# Fitting a nanobody to a Klebsiella/Raoultella prophage protein

How can a binder cover greasy helical side chains while also satisfying the charged ones beside them? That was the problem posed by this site on a prophage protein from the Klebsiella/Raoultella group, where leucine, methionine and aromatic residues lay among aspartate, arginine and lysine. Every structure and every verdict on binding here was computed, and none was measured.

Target sequence, possibly a single domain of the protein: MNTEYFNGLKAGFKGAPLDAENAIFPVVDMINAASFLLRTAGRHETGMILLEIAEEYASLVAENINRGDTEAHDE

Starting nanobody (VHH): QVQLVESGGGLVQAGGSLRLSCAASGIIFDIYLMAWYRQDPGKQRALVARILLAGNAEYDDSVKGRFTISRDNAKNTVHLQMNSLKPEDTAVYYCNAKSPVSSDEYWGQGTQVTVSS

This is the structural model for those sequences.
């Protein structure tokens, strides 16, 4: 992930936890909710939106961990 | 524009029931944690119940077994069924919507619940 894209994701998720220990809970909740919506008539598009949000957030958290968490509070 | 509009408050005798409703507009309802808070005069708002995106609910200990939070994502509504009401449940109740992944947070105007002995 390049730094410009990484910083863009950080700005979009401002206020969300970036450490794995706290971030895992909203990731799990979003995935569970998206899975239900994808199986519900008339709710598929919303399920895809929520899944994309979960993917982007999880990717941000993973990249933040890879960078050694030194910039986690740069906001 | 985001709006949360509460209804269903009022005056009820102890032991009675009320059903609070909150209608949301201007958000993608499915991606917000929904909650009910209460406020007593001179105090900060306190969490009463929260419902997660997948539908799991969390309650303050004082209301467990008496109150039930639910959400209807098709109608963009959240409800609080308040049973076995006590005078100490008297407060202004607020609907809250909070993003799990940002600082976005919205509040309703509040609805008065008064429980007479």
């Amino acid at each position: 992930m390049n730094t410009e894209y990484f910083n863009g994701l950080k700005a979009g998720f401002k206020g969300a936890p970036l450490d794995a220990e706290n971030a895992i809970f909203p990731v799990v909740d979003m995935i569970n909710a998206a899975s239900f919506l994808l199986r519900t008539a008339g709710r598929h598009e919303t399920g895809m939106i929520l899944l994309e949000i979960a993917e982007e957030y999880a990717s941000l958290v993973a990249e933040n961990i890879n960078r050694g968490d030194t910039e986690a509070h740069d906001e | 524009q985001v709006q949360l509009v509460e209804s269903g408050g009022g005056l009820v005798q102890a032991g009675g029931s009320l059903r609070l409703s909150c209608a949301a507009s201007g958000i993608i309802f499915d991606i917000y944690l929904m909650a009910w808070y209460r406020q007593d005069p001179g105090k900060q708002r306190a969490l009463v119940a929260r419902i997660l995106l997948a539908g799991n609910a969390e309650y303050d200990d004082s209301v467990k077994g008496r109150f039930t939070i639910s959400r209807d994502n098709a109608k963009n509504t959240v409800h609080l069924q308040m049973n076995s009401l006590k005078p100490e449940d008297t407060a202004v109740y607020y609907c809250n919507a909070k993003s799990p992944v940002s600082s976005d947070e919205y509040w309703g105007q509040g609805t008065q619940v008064t429980v007479s002995s």

Numbering runs sequentially along each chain and follows no antibody scheme. All three binding loops reached the target at the start: CDR1 through D30 and I31, CDR2 through L52, L53 and A54, and CDR3 through V101 and S103. A script chose the swaps, and each variant was built on and compared with the best design so far, called the reference.

## L53Y and S102R

The binder's L53, in CDR2, lay against target D29 and M30 and made a backbone hydrogen bond to D29, while S102, in CDR3, only grazed target G12, K14, G15 and A16. With L53Y and S102R, the complex was predicted to be far looser than with the reference. No reliable binding mode emerged. Both swaps added bulk, and arginine brought positive charge near target K14, so either could have been responsible.

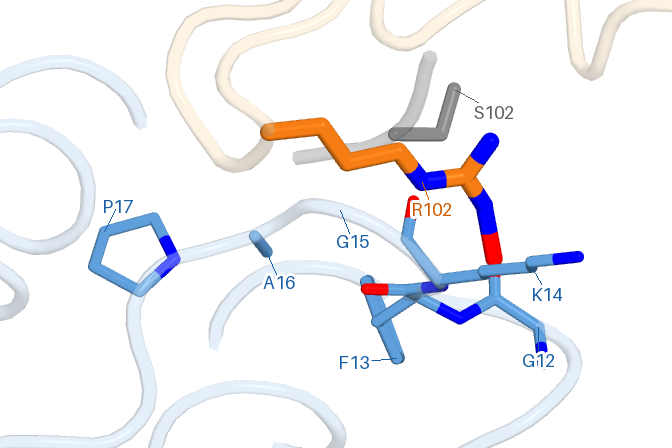
S102R beside target residues G12 to P17, with the old side chain gray, the new one orange and the target's residues blue. Only one of the repeated predictions is pictured each time, with dashes for its possible hydrogen bonds; a bond that most other predictions lack is treated as absent in the text.

## S103D

S103D altered a CDR3 serine whose backbone was hydrogen-bonded to that of target K14. The binder's predicted grip tightened, and this variant became the reference. D103 kept the hydrogen bond and also settled against K14. A negative charge near lysine plausibly helped, although no salt bridge was seen.

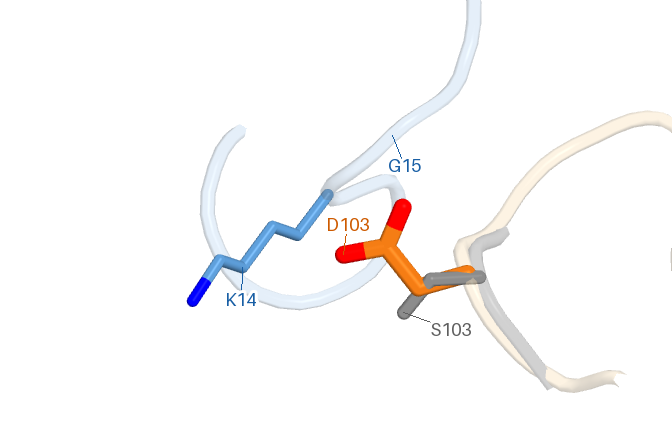
S103D with target K14 and G15.

## D103N

D103N replaced that aspartate, which rested on target K14 and bonded to its backbone, with the corresponding amide. The modelled interaction suffered badly, and the variant could not be placed with confidence. The similar shapes of the two residues pointed to charge, but neutral serine had been tolerated here, so lost charge alone did not explain so large a drop.

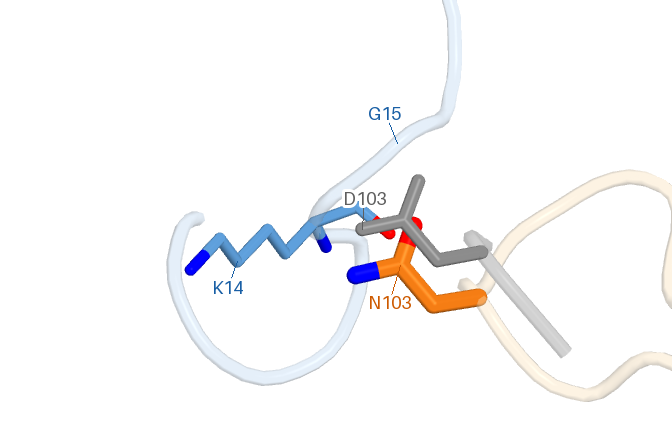
D103N with target K14 and G15.

## I28N

I28N changed a CDR1 isoleucine that had no consistent contact with the target. The predicted complex was about as tight as the reference's, and the swap was not kept. N28 also stayed clear of the target, which probably explained why trading a hydrocarbon for an amide mattered so little.

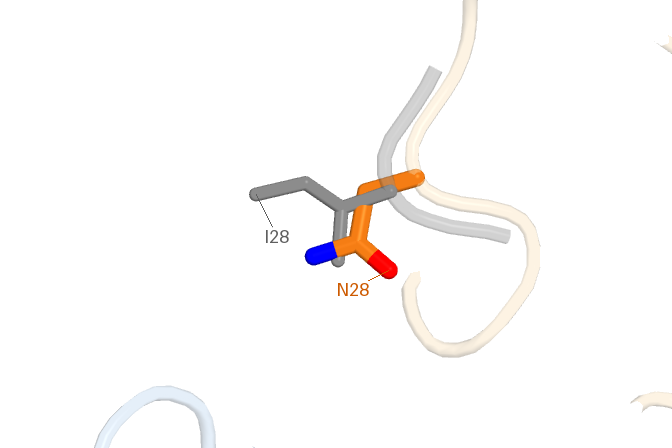
I28N, with no target residue close enough to draw.

## L52G

L52G removed the CDR2 side chain that leaned on target D29. The binder's computed grip loosened sharply, leaving no dependable pose. Glycine offered nothing to cover D29 and may also have made the loop too flexible beside its hydrogen-bonding residues.

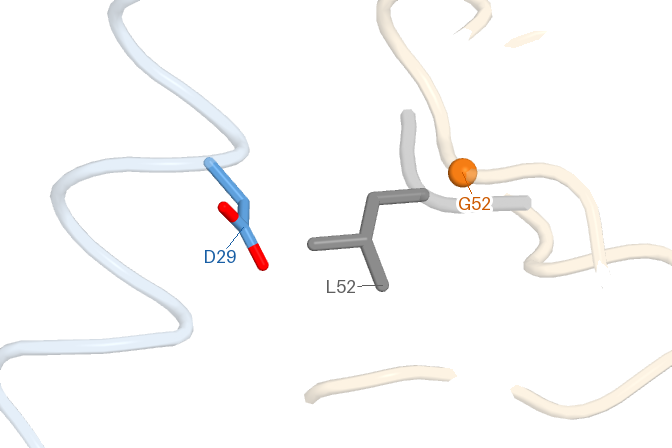
L52G with target D29.

## L53V

L53V shortened the CDR2 leucine that touched target D29 and M30 and bonded to D29 through its backbone. The predicted interaction suffered greatly, and the binder's position became uncertain. Valine branches right beside the backbone and reaches less far than leucine, so it may have fitted poorly against M30.

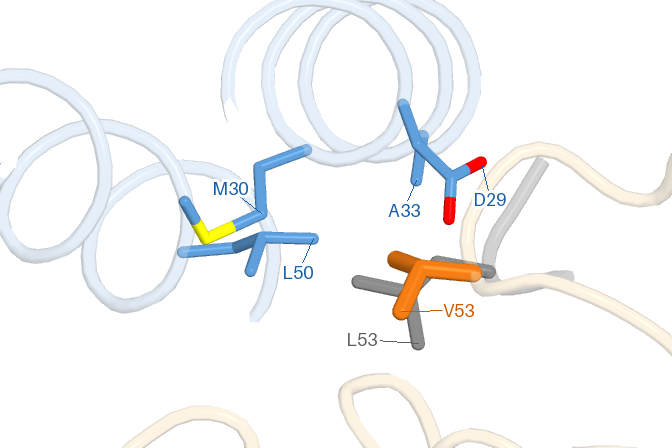
L53V, laid onto the earlier design's pose, with target D29, M30, A33 and L50.

## L52R

L52R put arginine in place of the leucine resting on target D29. The resulting complex was expected to be far looser than with the reference. R52 did form a salt bridge with D29, and the binder's framework residue N73 gained a backbone hydrogen bond to target R43. However, binder L53 and A54 lost their backbone hydrogen bonds to D29, and A54 left target A33. An attractive charge pair had apparently come at the expense of the loop's seating.

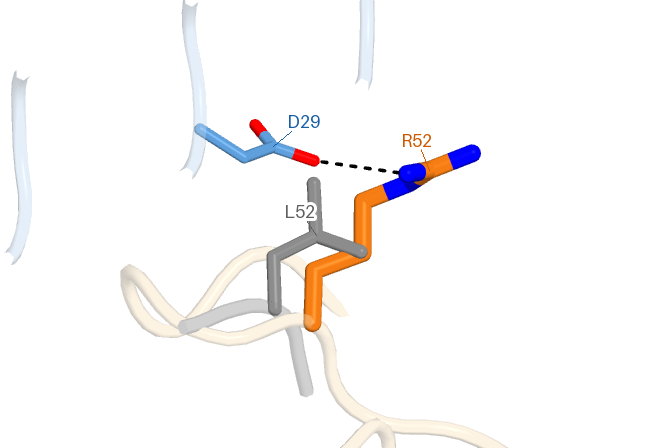
L52R with target D29.

## D30N and S102V

The binder's D30, in CDR1, formed a salt bridge with target R43 and lay against L37 and T46, while S102 brushed target G12, K14 and A16. D30N and S102V together greatly loosened the predicted grip, and no convincing arrangement remained. Losing the charge opposite R43 was a natural suspect, but the valine could not be ruled out.

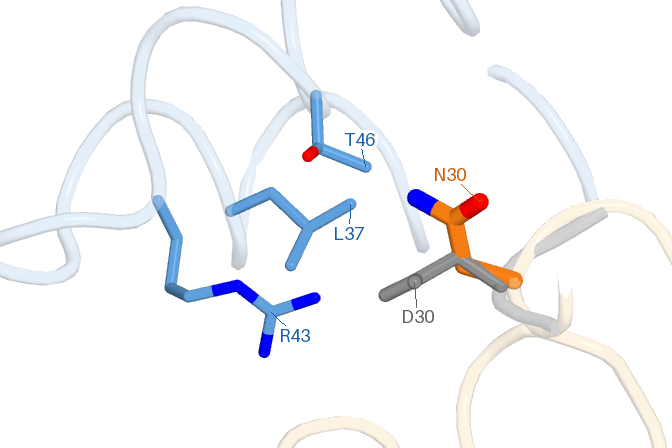
D30N, laid onto the earlier design's pose, with target L37, R43 and T46.

## L52Y and A57T

L52Y and A57T both fell in CDR2, where L52 touched target D29 and A57 made no lasting contact. The modelled interaction benefited, and both swaps entered the reference. Y52 still lay on D29, and T57 remained off the target. A broad ring might have covered D29 better, or threonine might have steadied the loop, but the unchanged contacts could not settle which swap helped.

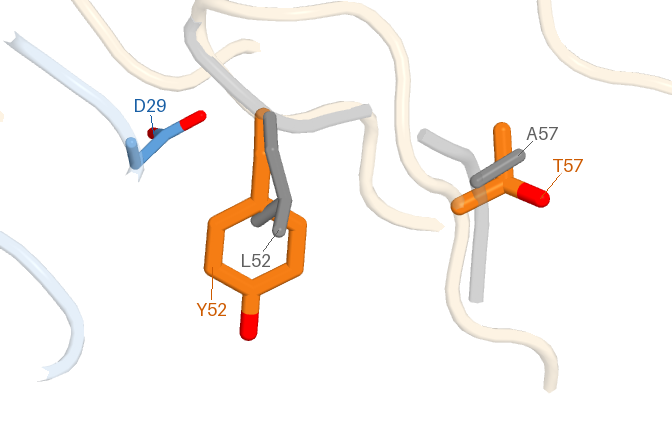
L52Y and A57T with target D29.

## Y52H and P100F

Y52H changed the ring over target D29, and P100F replaced a CDR3 proline that skimmed target P26. The complex bearing both was predicted to be much looser than with the reference, and its geometry was unreliable. Histidine was smaller and more polar than tyrosine, while phenylalanine added bulk and removed proline's backbone constraint. Their effects could not be separated.

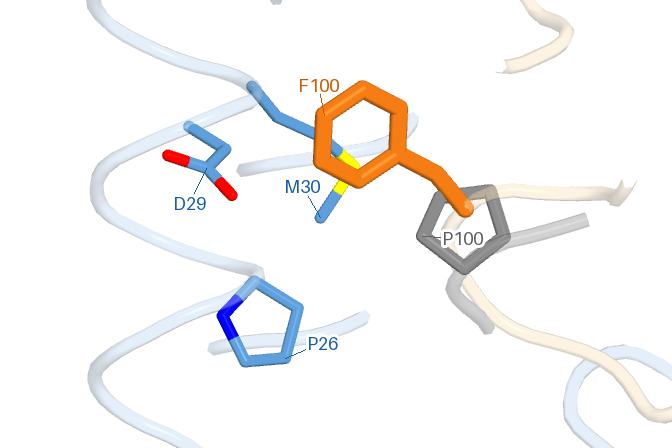
P100F with target P26, D29 and M30.

## D30G

D30G stripped away the CDR1 side chain that paired with target R43 and touched L37 and T46. The computed grip weakened drastically, with no trustworthy placement. This lone swap showed that the position mattered, though the cause could have been the lost salt bridge, the lost packing or glycine's flexibility.

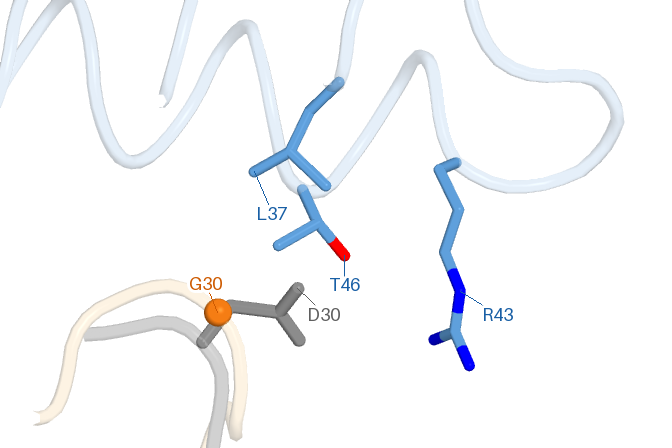
D30G with target L37, R43 and T46.

## V101Y

V101Y enlarged the CDR3 valine nestled against target F13, M30 and Y57. The predicted interaction suffered, plainly but not drastically. Y101 kept those neighbours and reached target I53, while the binder's L53 picked up target L50. The added contacts did not explain the decline, though the larger ring may have strained a fit that suited valine.

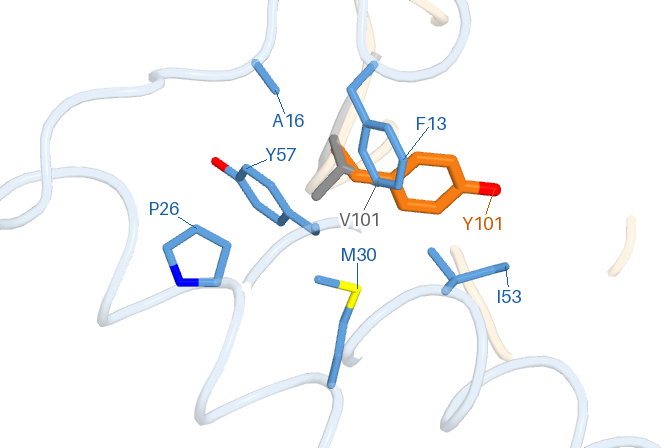
V101Y with target F13, A16, P26, M30, I53 and Y57.

## A54P

A54P altered the CDR2 alanine that sat against target N32 and A33 and made a backbone hydrogen bond to D29. The complex was expected to be far looser than with the reference, and no credible pose was found. Proline has no backbone NH to donate and restricts a loop's shape, so it probably disrupted the bonding to D29.

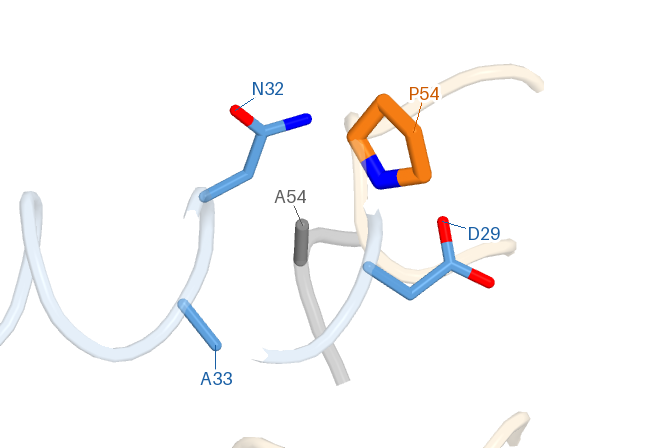
A54P with target D29, N32 and A33.

## Y52I

Y52I exchanged the tyrosine on target D29 for isoleucine. The binder's modelled grip slackened greatly, and its docking became uncertain. Since leucine had been tolerated, being hydrophobic was evidently not enough. Branching next to the backbone may have been the difficulty.

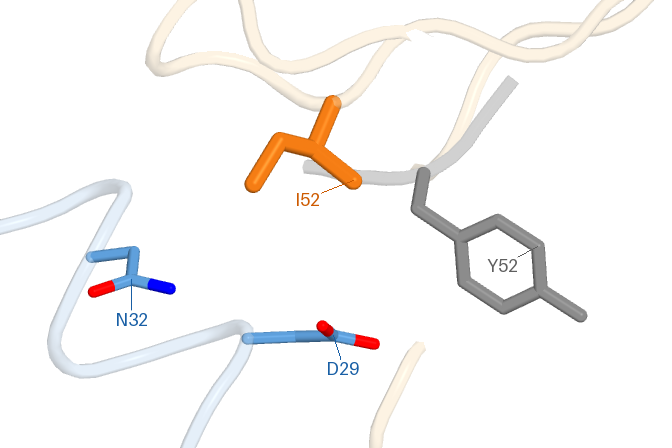
Y52I with target D29 and N32.

## I31L

I31L rearranged the CDR1 side chain that touched target L50. The predicted interaction benefited, and the variant became the reference. L31 held on to L50 and also reached target I53. Moving the branch one carbon outward apparently let a side chain of the same size cover more of this hydrophobic helix face.

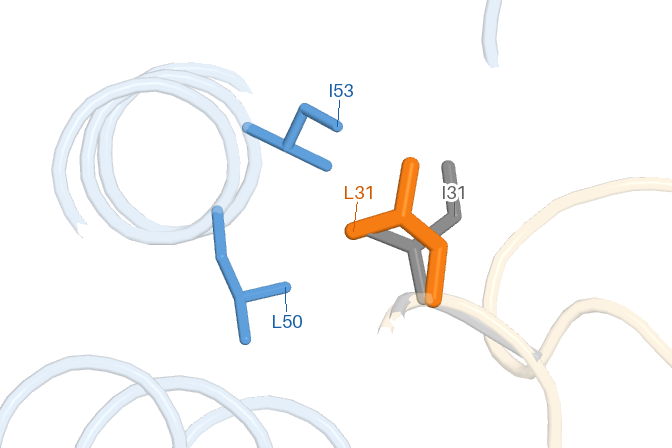
I31L with target L50 and I53.

## Y52D

Y52D substituted an acid for the ring lying on target D29. The computed complex was far looser than with the reference and had no well-defined pose. Repulsion between the aspartates was a likely contributor, alongside the loss of a large packing surface.

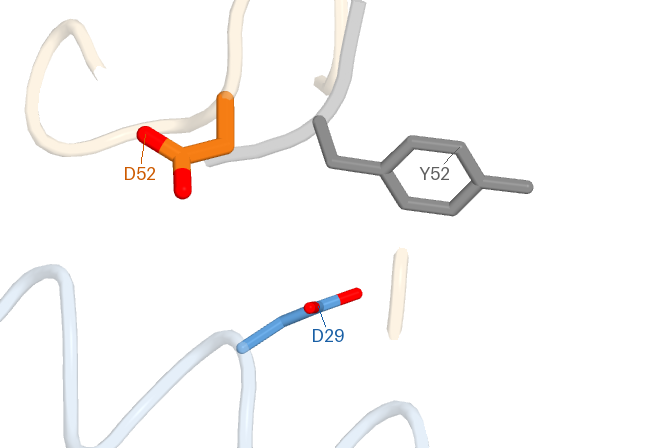
Y52D with target D29.

## L53I

L53I replaced the CDR2 leucine on target D29 and M30 with its isomer. The predicted grip loosened markedly. I53 of the binder kept the backbone hydrogen bond and packing with D29, but touched target A33 instead of M30. Together with the valine result, this suggested that M30 was best reached by leucine's more distant branch.

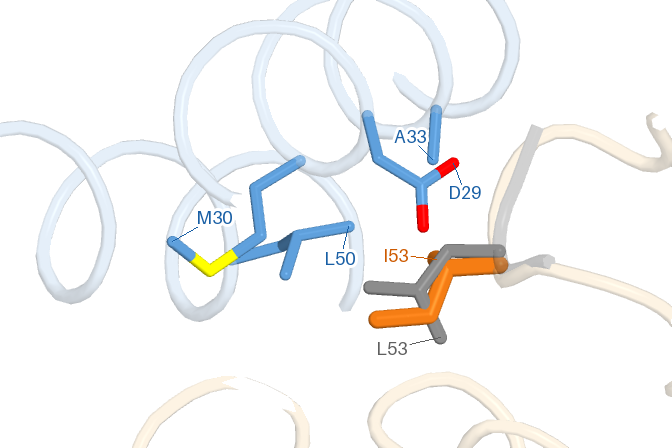
L53I with target D29, M30, A33 and L50.

## Y52G and L53I

Y52G and L53I changed neighbouring CDR2 residues that both touched target D29, with L53 also bonding to it and contacting M30. The modelled interaction suffered severely, and the binder could not be positioned reliably. Glycine at 52 and isoleucine at 53 had each been damaging alone, and nothing suggested that one compensated for the other.

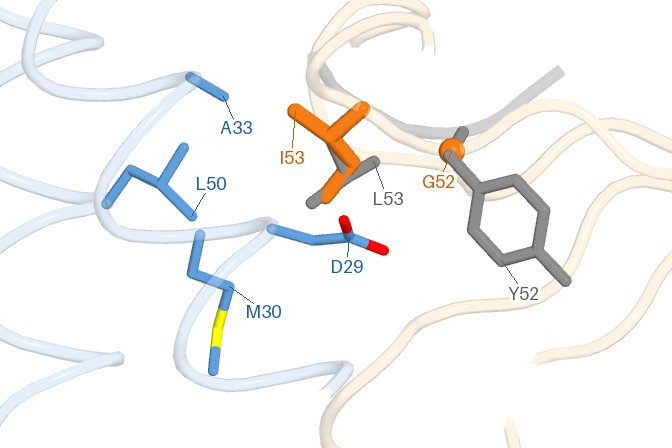
L53I and Y52G with target D29, M30, A33 and L50.

## P100A

P100A replaced the CDR3 proline that made only glancing contact with target P26. The complex was predicted to be far looser than with the reference, with no secure binding mode. So light a contact hardly explained the loss. Proline more likely shaped the loop that presented the binder's V101 and D103.

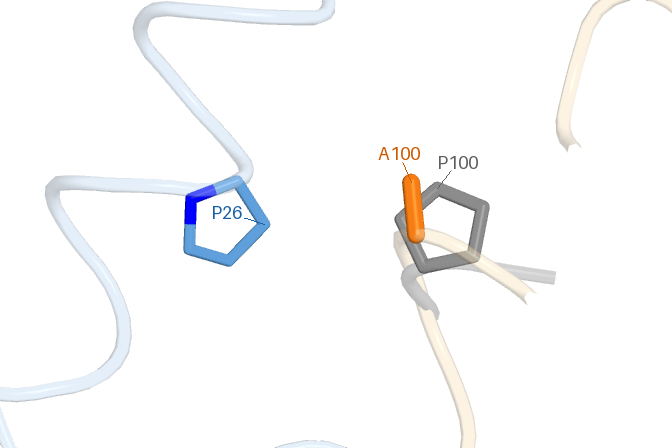
P100A with target P26.

## The final design

The best design carried I31L, L52Y, A57T and S103D. It was predicted to bind far better than the starting nanobody, and its modelled interface was confident.

Final sequence: QVQLVESGGGLVQAGGSLRLSCAASGIIFDLYLMAWYRQDPGKQRALVARIYLAGNTEYDDSVKGRFTISRDNAKNTVHLQMNSLKPEDTAVYYCNAKSPVSDDEYWGQGTQVTVSS

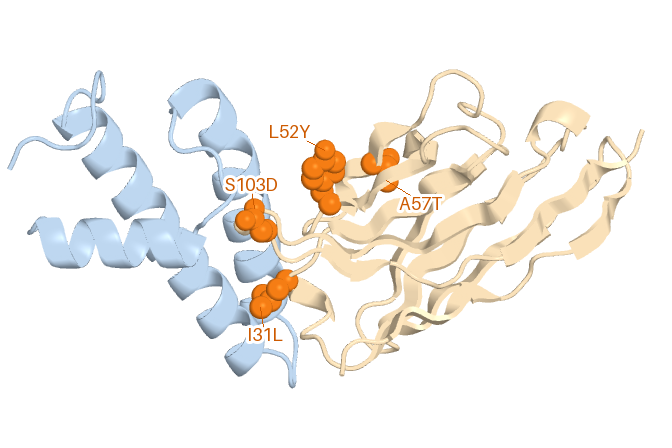
The whole final complex, with the target pale blue, the binder pale orange and the side chains that differ from the start as orange spheres.

## What this target wants from a binder

In CDR1, the predictions favored aspartate at 30, paired with target R43, and leucine at 31, spanning target L50 and I53. In CDR2, they favored leucine at 53 against target M30 and alanine at 54 against N32 and A33, with both backbones bonded to D29. Position 52 accepted leucine or tyrosine over D29, with tyrosine's advantage seen only alongside T57. In CDR3, the preferences were proline at 100, compact valine at 101 against target F13, M30 and Y57, and aspartate at 103 beside K14.

The predictions argued against glycine at 30 or 52, charge at 52, branching next to the backbone at 52 or 53, proline at 54, alanine at 100, tyrosine at 101 and asparagine at 103. Overall, they favored closely fitted hydrophobic side chains, acids facing the target's basic residues and undisturbed backbone hydrogen bonds. Extra contacts, even a new salt bridge, did not by themselves improve predicted binding.